The target is a helix-turn-helix family protein from Clostridium.

Target sequence: MHKNIEAEQRKIDKEVESLQQMKAALNKEIDNINSIIAENLKTLRTERNLNLGQLAKLSDISKVMLSQIEKGDTNPTINTLWKIAKGLKVLYISLLEQKNMILML

Starting binder: MSEEFKKAYKKIKEAAKSGNKKEVEKLIRSLIVEAYKSPDQEGQDAIKELVKSLLNDEKYLLRKLKGEEEEEEE

In silico complex, binder last:
Amino acid sequence: MHKNIEAEQRKIDKEVESLQQMKAALNKEIDNINSIIAENLKTLRTERNLNLGQLAKLSDISKVMLSQIEKGDTNPTINTLWKIAKGLKVLYISLLEQKNMILML
Amino acid sequence: MSEEFKKAYKKIKEAAKSGNKKEVEKLIRSLIVEAYKSPDQEGQDAIKELVKSLLNDEKYLLRKLKGEEEEEEE
Repeated sequence: MHKNIEAEQRKIDKEVESLQQMKAALNKEIDNINSIIAENLKTLRTERNLNLGQLAKLSDISKVMLSQIEKGDTNPTINTLWKIAKGLKVLYISLLEQKNMILML
Repeated sequence: MSEEFKKAYKKIKEAAKSGNKKEVEKLIRSLIVEAYKSPDQEGQDAIKELVKSLLNDEKYLLRKLKGEEEEEEE
């Protein structure tokens, strides 16, 4: 009886470790994509001399939402990104491109 | 949950069980990138399925741990 409980506990503990590793990886990768979008958004917006309010109006999204995205504080939906790309008059992929490692060469 | 997602989630779990942190990150990154590059507005379904699967697995494991502890109290 107790031996079976201890074996099951060890199996559950291993599964918990795997789950925690997966959760940590998910959070890291969400933060990564949020940061890429934030950096590209800020760069593209400032190049066009637009403040957050002006871009929010052009993109048909709230200024608060746009600010949160630019800070990297939220994970934007694909629909929100299409609206932002339209407001900036850029290709959708421009918001997802990681320029700092590839294009500088 | 689609069969394609189930296969992807199984691969992520297998990599996590082997302790291959970089493979777990790579597989999740691929899933997220693919979701954002999808041709339609439903492309984020894979991210939602991943979150849902992790929460369901967590709920299952917590119930198993509580069940074992409650047996001693009852």

All structures and outcomes here come from computational prediction, with nothing measured in an experiment.

## Mutant 1

Ile32Leu + Leu54Ile greatly underperforms the starting design in silico. Originally, binder Ile32 on helix 2 rests against target Glu29, Ile30 and Ile33, while Leu54 on helix 3 meets target Leu19, Met22, Lys23 and Leu26. Both swaps preserve hydrophobicity, so altered branching may matter, but the mutant has no reliable pose to show how.

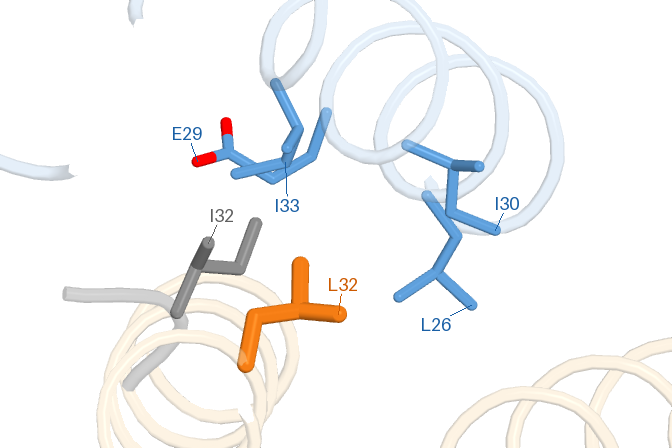
Ile32Leu, with the old side chain gray, the new one orange, and target Leu26, Glu29, Ile30 and Ile33 blue. Only one of the repeated predictions is pictured each time, with dashes for its possible hydrogen bonds; the description keeps to bonds found in a majority of the models.

## Mutant 2

With Glu25Thr + Leu54Asp, predicted affinity falls far below that of the start. No trustworthy complex emerges. Threonine cannot keep binder Glu25's salt bridge to target Lys28, and aspartate would bring a charge against target Leu19, Met22 and Leu26. Either could be costly.

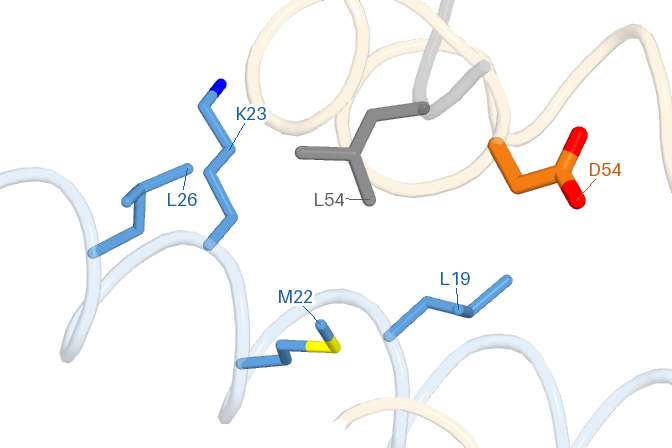
Leu54Asp beside target Leu19, Met22, Lys23 and Leu26.

## Mutant 3

Ile32Ser + Leu65Lys sends computed binding sharply down from the start, and the binder's placement becomes uncertain. Both swaps put polar groups where nonpolar side chains cover target isoleucines: Ile30 and Ile33 for binder position 32, and Ile12 for position 65. Losing that cover is a plausible cause.

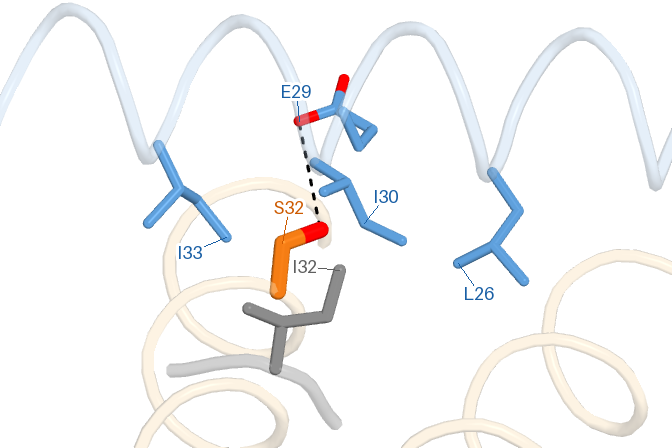
Ile32Ser near target Leu26, Glu29, Ile30 and Ile33.

## Mutant 4

Ile28Ala + Leu54Ile outperforms the start in silico and becomes the best design so far. On helix 2, binder Ala28 keeps target Ala25 and Leu26 but no longer reaches Glu29. Binder Ile54 retains target Leu19 and Met22, releasing Lys23 and Leu26. Elsewhere, binder Gln41 gains a hydrogen bond to the backbone of target Ile78, and binder Glu25 loses its salt bridge. A smaller residue 28 may let the helices settle differently, though neither swap is tested alone.

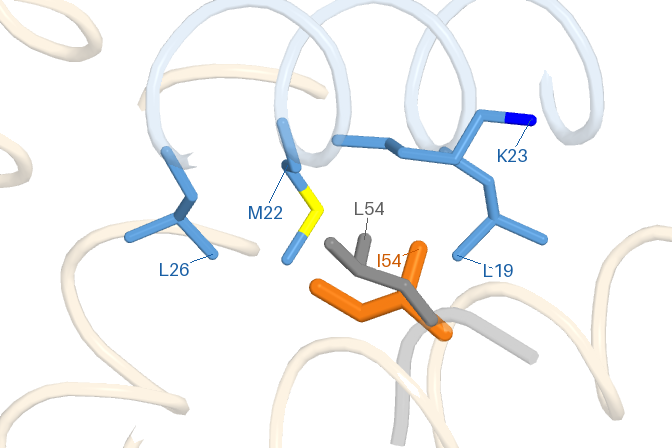
Leu54Ile facing target Leu19, Met22, Lys23 and Leu26.

## Mutant 5

Leu55Phe + Asp57Asn is expected to be a much weaker binder than mutant 4. Before the swaps, binder Leu55 only grazes target Lys23, and binder Asp57 lies against target Leu19. Added bulk or lost charge on helix 3 could be responsible, but there is no dependable pose to distinguish them.

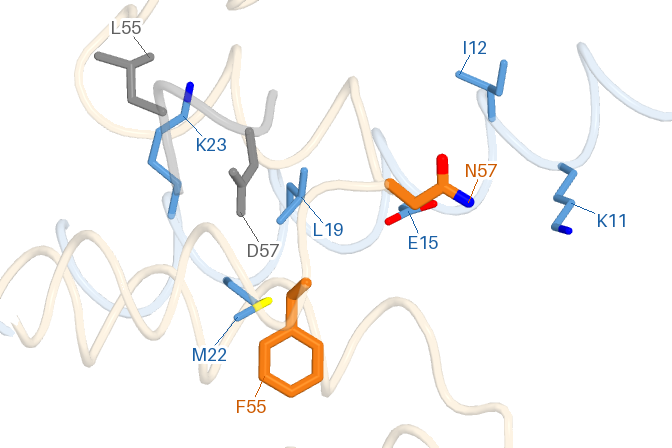
Leu55Phe + Asp57Asn overlaid on the earlier pose, near target Leu19, Met22 and Lys23.

## Mutant 6

For Glu25Ala + Glu58Ser, predicted affinity is far lower than for mutant 4. The new contacts are uncertain. Binder Glu25 is already marginal, whereas Glu58 hydrogen-bonds to target Gln20 and forms a salt bridge with target Lys23. The short, neutral serine therefore seems the likelier problem.

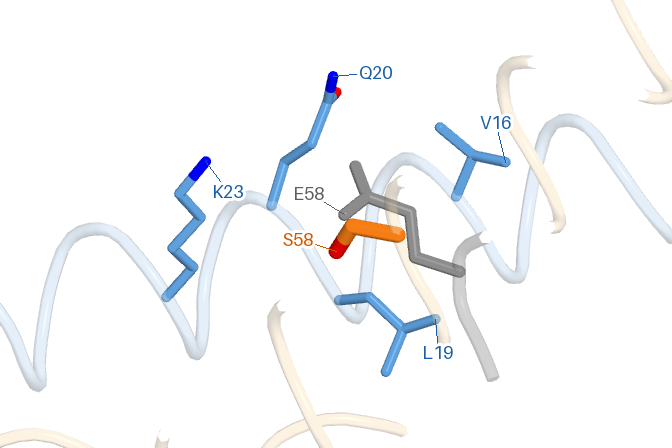
Glu58Ser with target Val16, Leu19, Gln20 and Lys23.

## Mutant 7

Glu58Tyr + Leu65Thr underperforms mutant 4 in silico by a wide margin, with no convincing bound arrangement. Binder position 58 again loses the charge that pairs with target Lys23. Threonine may also be too short to replace binder Leu65 against target Gln9 and Ile12.

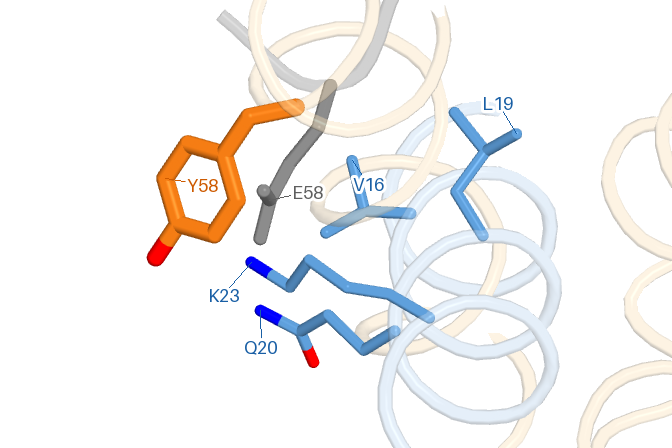
Glu58Tyr superimposed on the earlier pose, beside target Leu19, Gln20 and Lys23.

## Mutant 8

With Lys37Arg + Pro39Ser, predicted affinity rises over mutant 4, making this the best design so far. Binder Arg37, on helix 2, settles against target Ile93, which lysine only brushes. In the following loop, Ser39 maintains packing and hydrogen bonding with target Trp82 and adds contact with target Tyr92. Binder Ile32 and Tyr36 also pick up target Leu26 and Ile37, respectively. Fuller packing may explain the pair's gain.

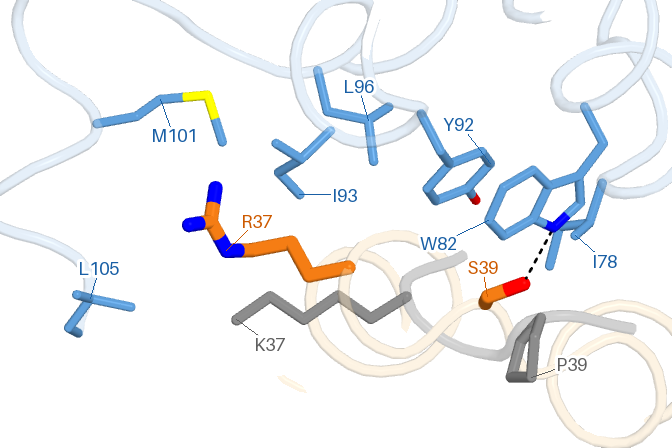
Lys37Arg + Pro39Ser among target Trp82, Tyr92, Ile93 and Leu96.

## Mutant 9

Ile12Met + Glu25Trp + Leu65Arg takes computed binding steeply down from mutant 8 and leaves the pose unresolved. The swaps alter three separate contacts: binder Ile12 with target Met22, binder Glu25's salt bridge with target Lys28 (present again in mutant 8), and binder Leu65 with target Gln9 and Ile12. Their effects cannot be separated.

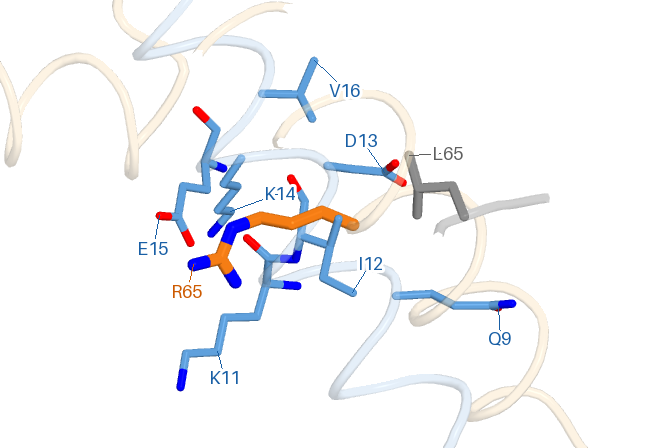
Leu65Arg placed on the earlier pose, near target Gln9, Ile12 and Asp13.

## Mutant 10

Lys17Leu + Arg29Gly has much lower predicted affinity than mutant 8. Binder Leu17, on helix 1, makes fuller contact with target Ser18, but Gly29 gives up arginine's packing and salt bridge with target Glu29. Binder Leu50 also loses target Leu26. The glycine is the probable culprit, since it removes a charge pair and may loosen helix 2.

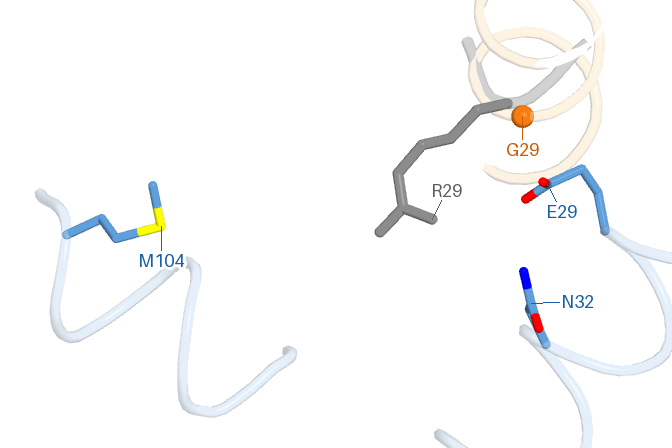
Arg29Gly opposite target Glu29, Asn32 and Met104.

## Mutant 11

Arg29Gly + Val51Leu also greatly underperforms mutant 8 in silico, this time without a credible pose. The partner for target Glu29 is again removed, while a larger side chain replaces binder Val51 against target Leu26. The repeated loss suggests that binder Arg29 matters, though crowding at position 51 could contribute.

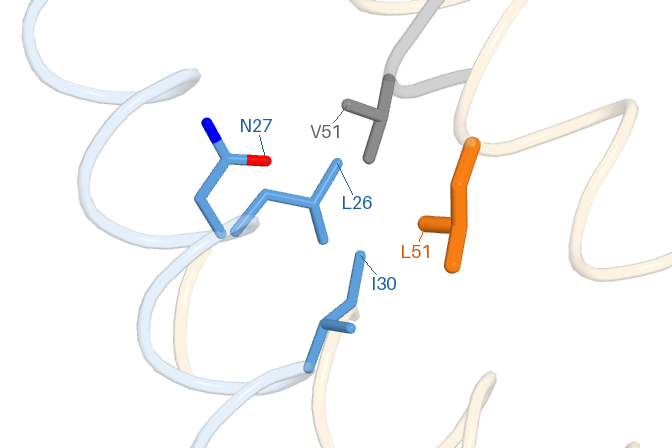
Val51Leu next to target Leu26, Asn27 and Ile30.

## Mutant 12

Gln41Leu + Leu50Ile + Leu61Glu is expected to be a far weaker binder than mutant 8. Its geometry is uncertain, but each helix 3 swap carries a risk. Leucine cannot reproduce glutamine's hydrogen bonds to the backbone of target Ile78 and Asn79. Isoleucine changes the shape facing target Leu26, and glutamate brings charge to target Ile12 and Val16, beside the like-charged Glu15.

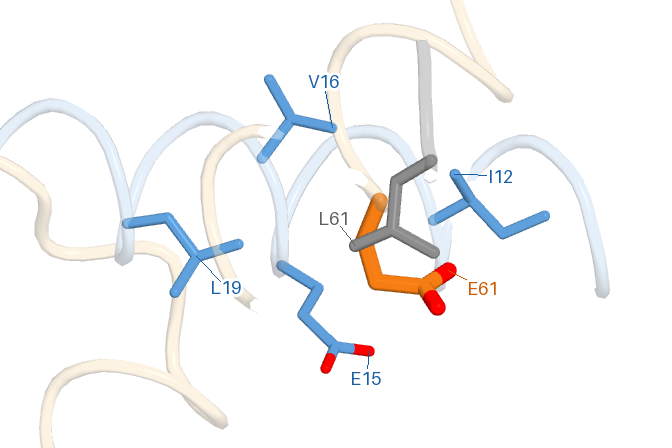
Leu61Glu overlaid on the earlier pose, with target Ile12, Glu15, Val16 and Leu19.

## Mutant 13

After Val24Leu + Ala28Leu, predicted affinity falls sharply relative to mutant 8. Binder Val24 sits against target Gln21, and binder Ala28 against target Ala25 and Leu26. Enlarging both may push helix 2 away, although the modelled complex is too unreliable to confirm this.

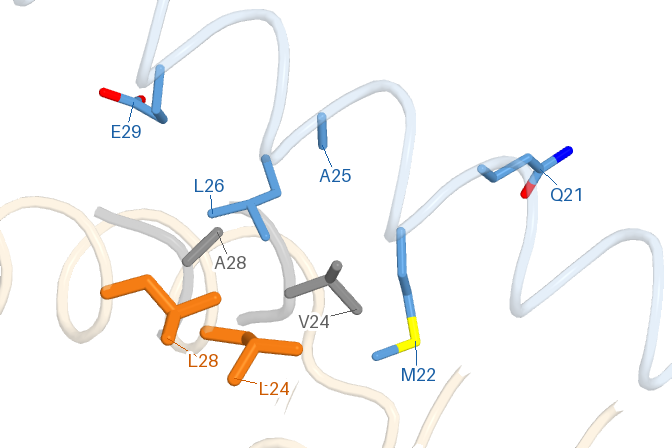
Val24Leu + Ala28Leu facing target Gln21, Met22, Ala25 and Leu26.

## Mutant 14

Lys13Arg + Ala16Leu drives computed binding far down from mutant 8, leaving no well-defined pose. Both original helix 1 residues touch target Met22, and the alanine also meets target Ser18. Leucine may not fit that close approach, but the arginine cannot be ruled out.

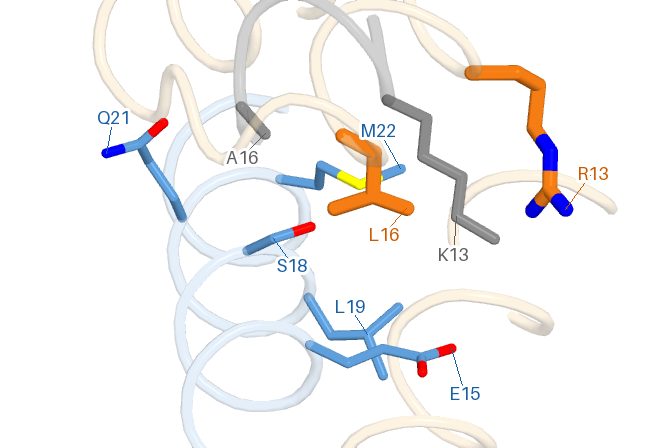
Lys13Arg + Ala16Leu mapped onto the earlier pose, near target Glu15, Ser18 and Met22.

## Mutant 15

Ala28Tyr + Leu61Arg + Lys64Glu heavily underperforms mutant 8 in silico, and its contacts cannot be assigned. Tyrosine probably crowds target Ala25 and Leu26. On helix 3, both replaced residues lie against target Ile12, so adding a charge at binder position 61 and reversing one at 64 could disturb that patch too.

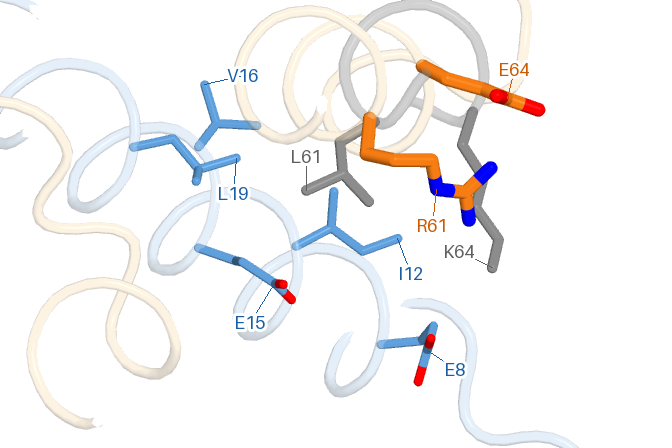
Leu61Arg + Lys64Glu set on the earlier pose, beside target Glu8, Ile12, Glu15 and Val16.

## Mutant 16

With Phe5Ala + Ser39Gly + Lys48Asp, computed binding goes up from mutant 8, and all three swaps carry forward. Binder Gly39 hydrogen-bonds to target Trp82 through its backbone but loses serine's packing. Neither Ala5 nor Asp48 of the binder touches the target consistently. Elsewhere, binder Lys13 gains a salt bridge to target Glu15 and binder Arg37 reaches target Leu96, while binder Tyr36 and Gln44 shed some contacts. These mixed changes do not clearly explain the gain.

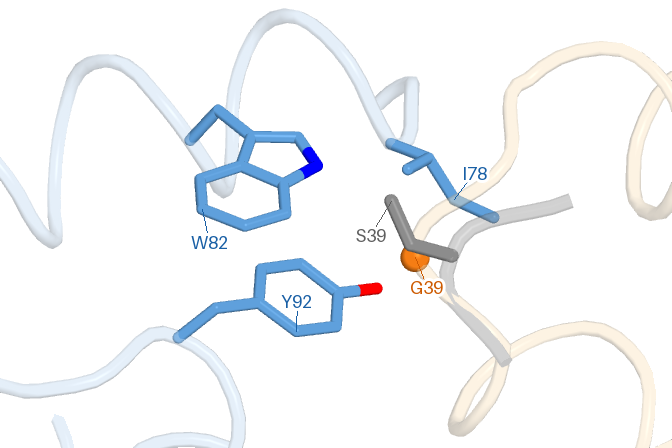
Ser39Gly alongside target Ile78, Trp82 and Tyr92.

## Mutant 17

Lys17Leu + Glu69Pro leaves predicted affinity essentially unchanged from mutant 16 and is not kept. Binder Leu17 again rests on target Ser18. Near the end of helix 3, Pro69 loses a faint contact with target Gln9, and binder Glu72 lets go of target Ile5. Leu17 being tolerated here supports Arg29Gly as the cause of mutant 10's decline.

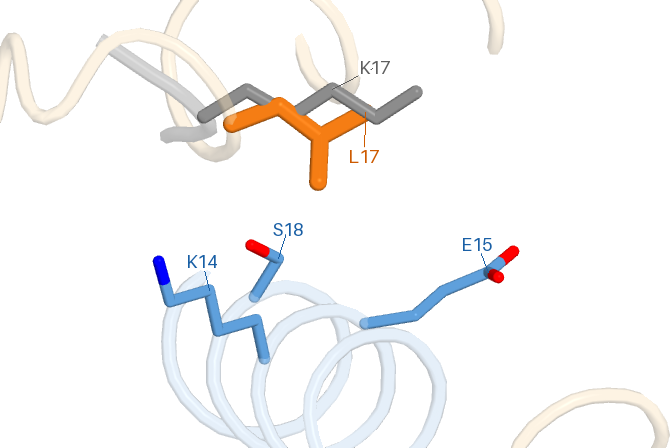
Lys17Leu near target Lys14, Glu15 and Ser18.

## The final design

The best design overall is mutant 16, with far higher predicted affinity than the start. It carries Phe5Ala + Ile28Ala + Lys37Arg + Pro39Gly + Lys48Asp + Leu54Ile.

Final binder: MSEEAKKAYKKIKEAAKSGNKKEVEKLARSLIVEAYRSGDQEGQDAIDELVKSILNDEKYLLRKLKGEEEEEEE

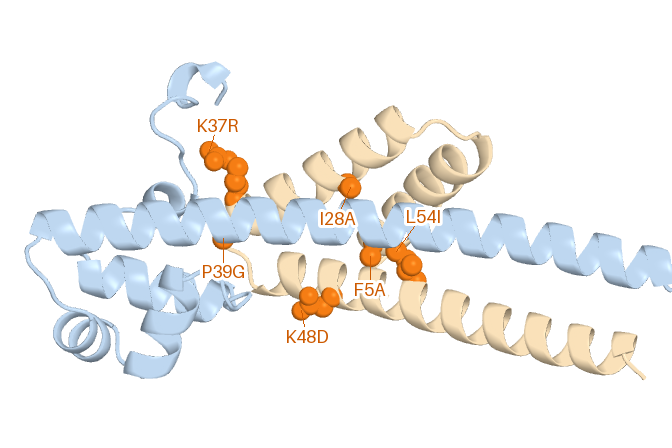
The final complex, with the target pale blue, the binder pale orange and side chains that differ from the start as orange spheres.

## What the target wants

The predictions favor nonpolar cover along the target's Ile12, Val16, Leu19, Met22, Leu26, Ile30 and Ile33. The binder supplies it with Tyr9, Ile12 and Ala16 on helix 1, Ala28, Ile32 and Tyr36 on helix 2, and Leu50, Val51, Ile54, Leu61 and Leu65 on helix 3. Complementary charges line this stripe: binder Lys13, Arg29, Glu58 and Lys64 pair with target Glu15, Glu29, Lys23 and Glu8, respectively.

Around the binder's loop, the favored arrangement has a long side chain at 37 against target Ile93 and Leu96, and a small residue at 39 hydrogen-bonding to target Trp82. Glutamines at binder positions 41 and 44 bond to the target backbone between Pro76 and Asn79.

Because swaps always come in groups, rules for single positions remain inferences. The predictions argue against bulk at binder positions 16 and 28, polar or charged residues at 32, 54, 61 and 65, and removing the charges at 29 and 58.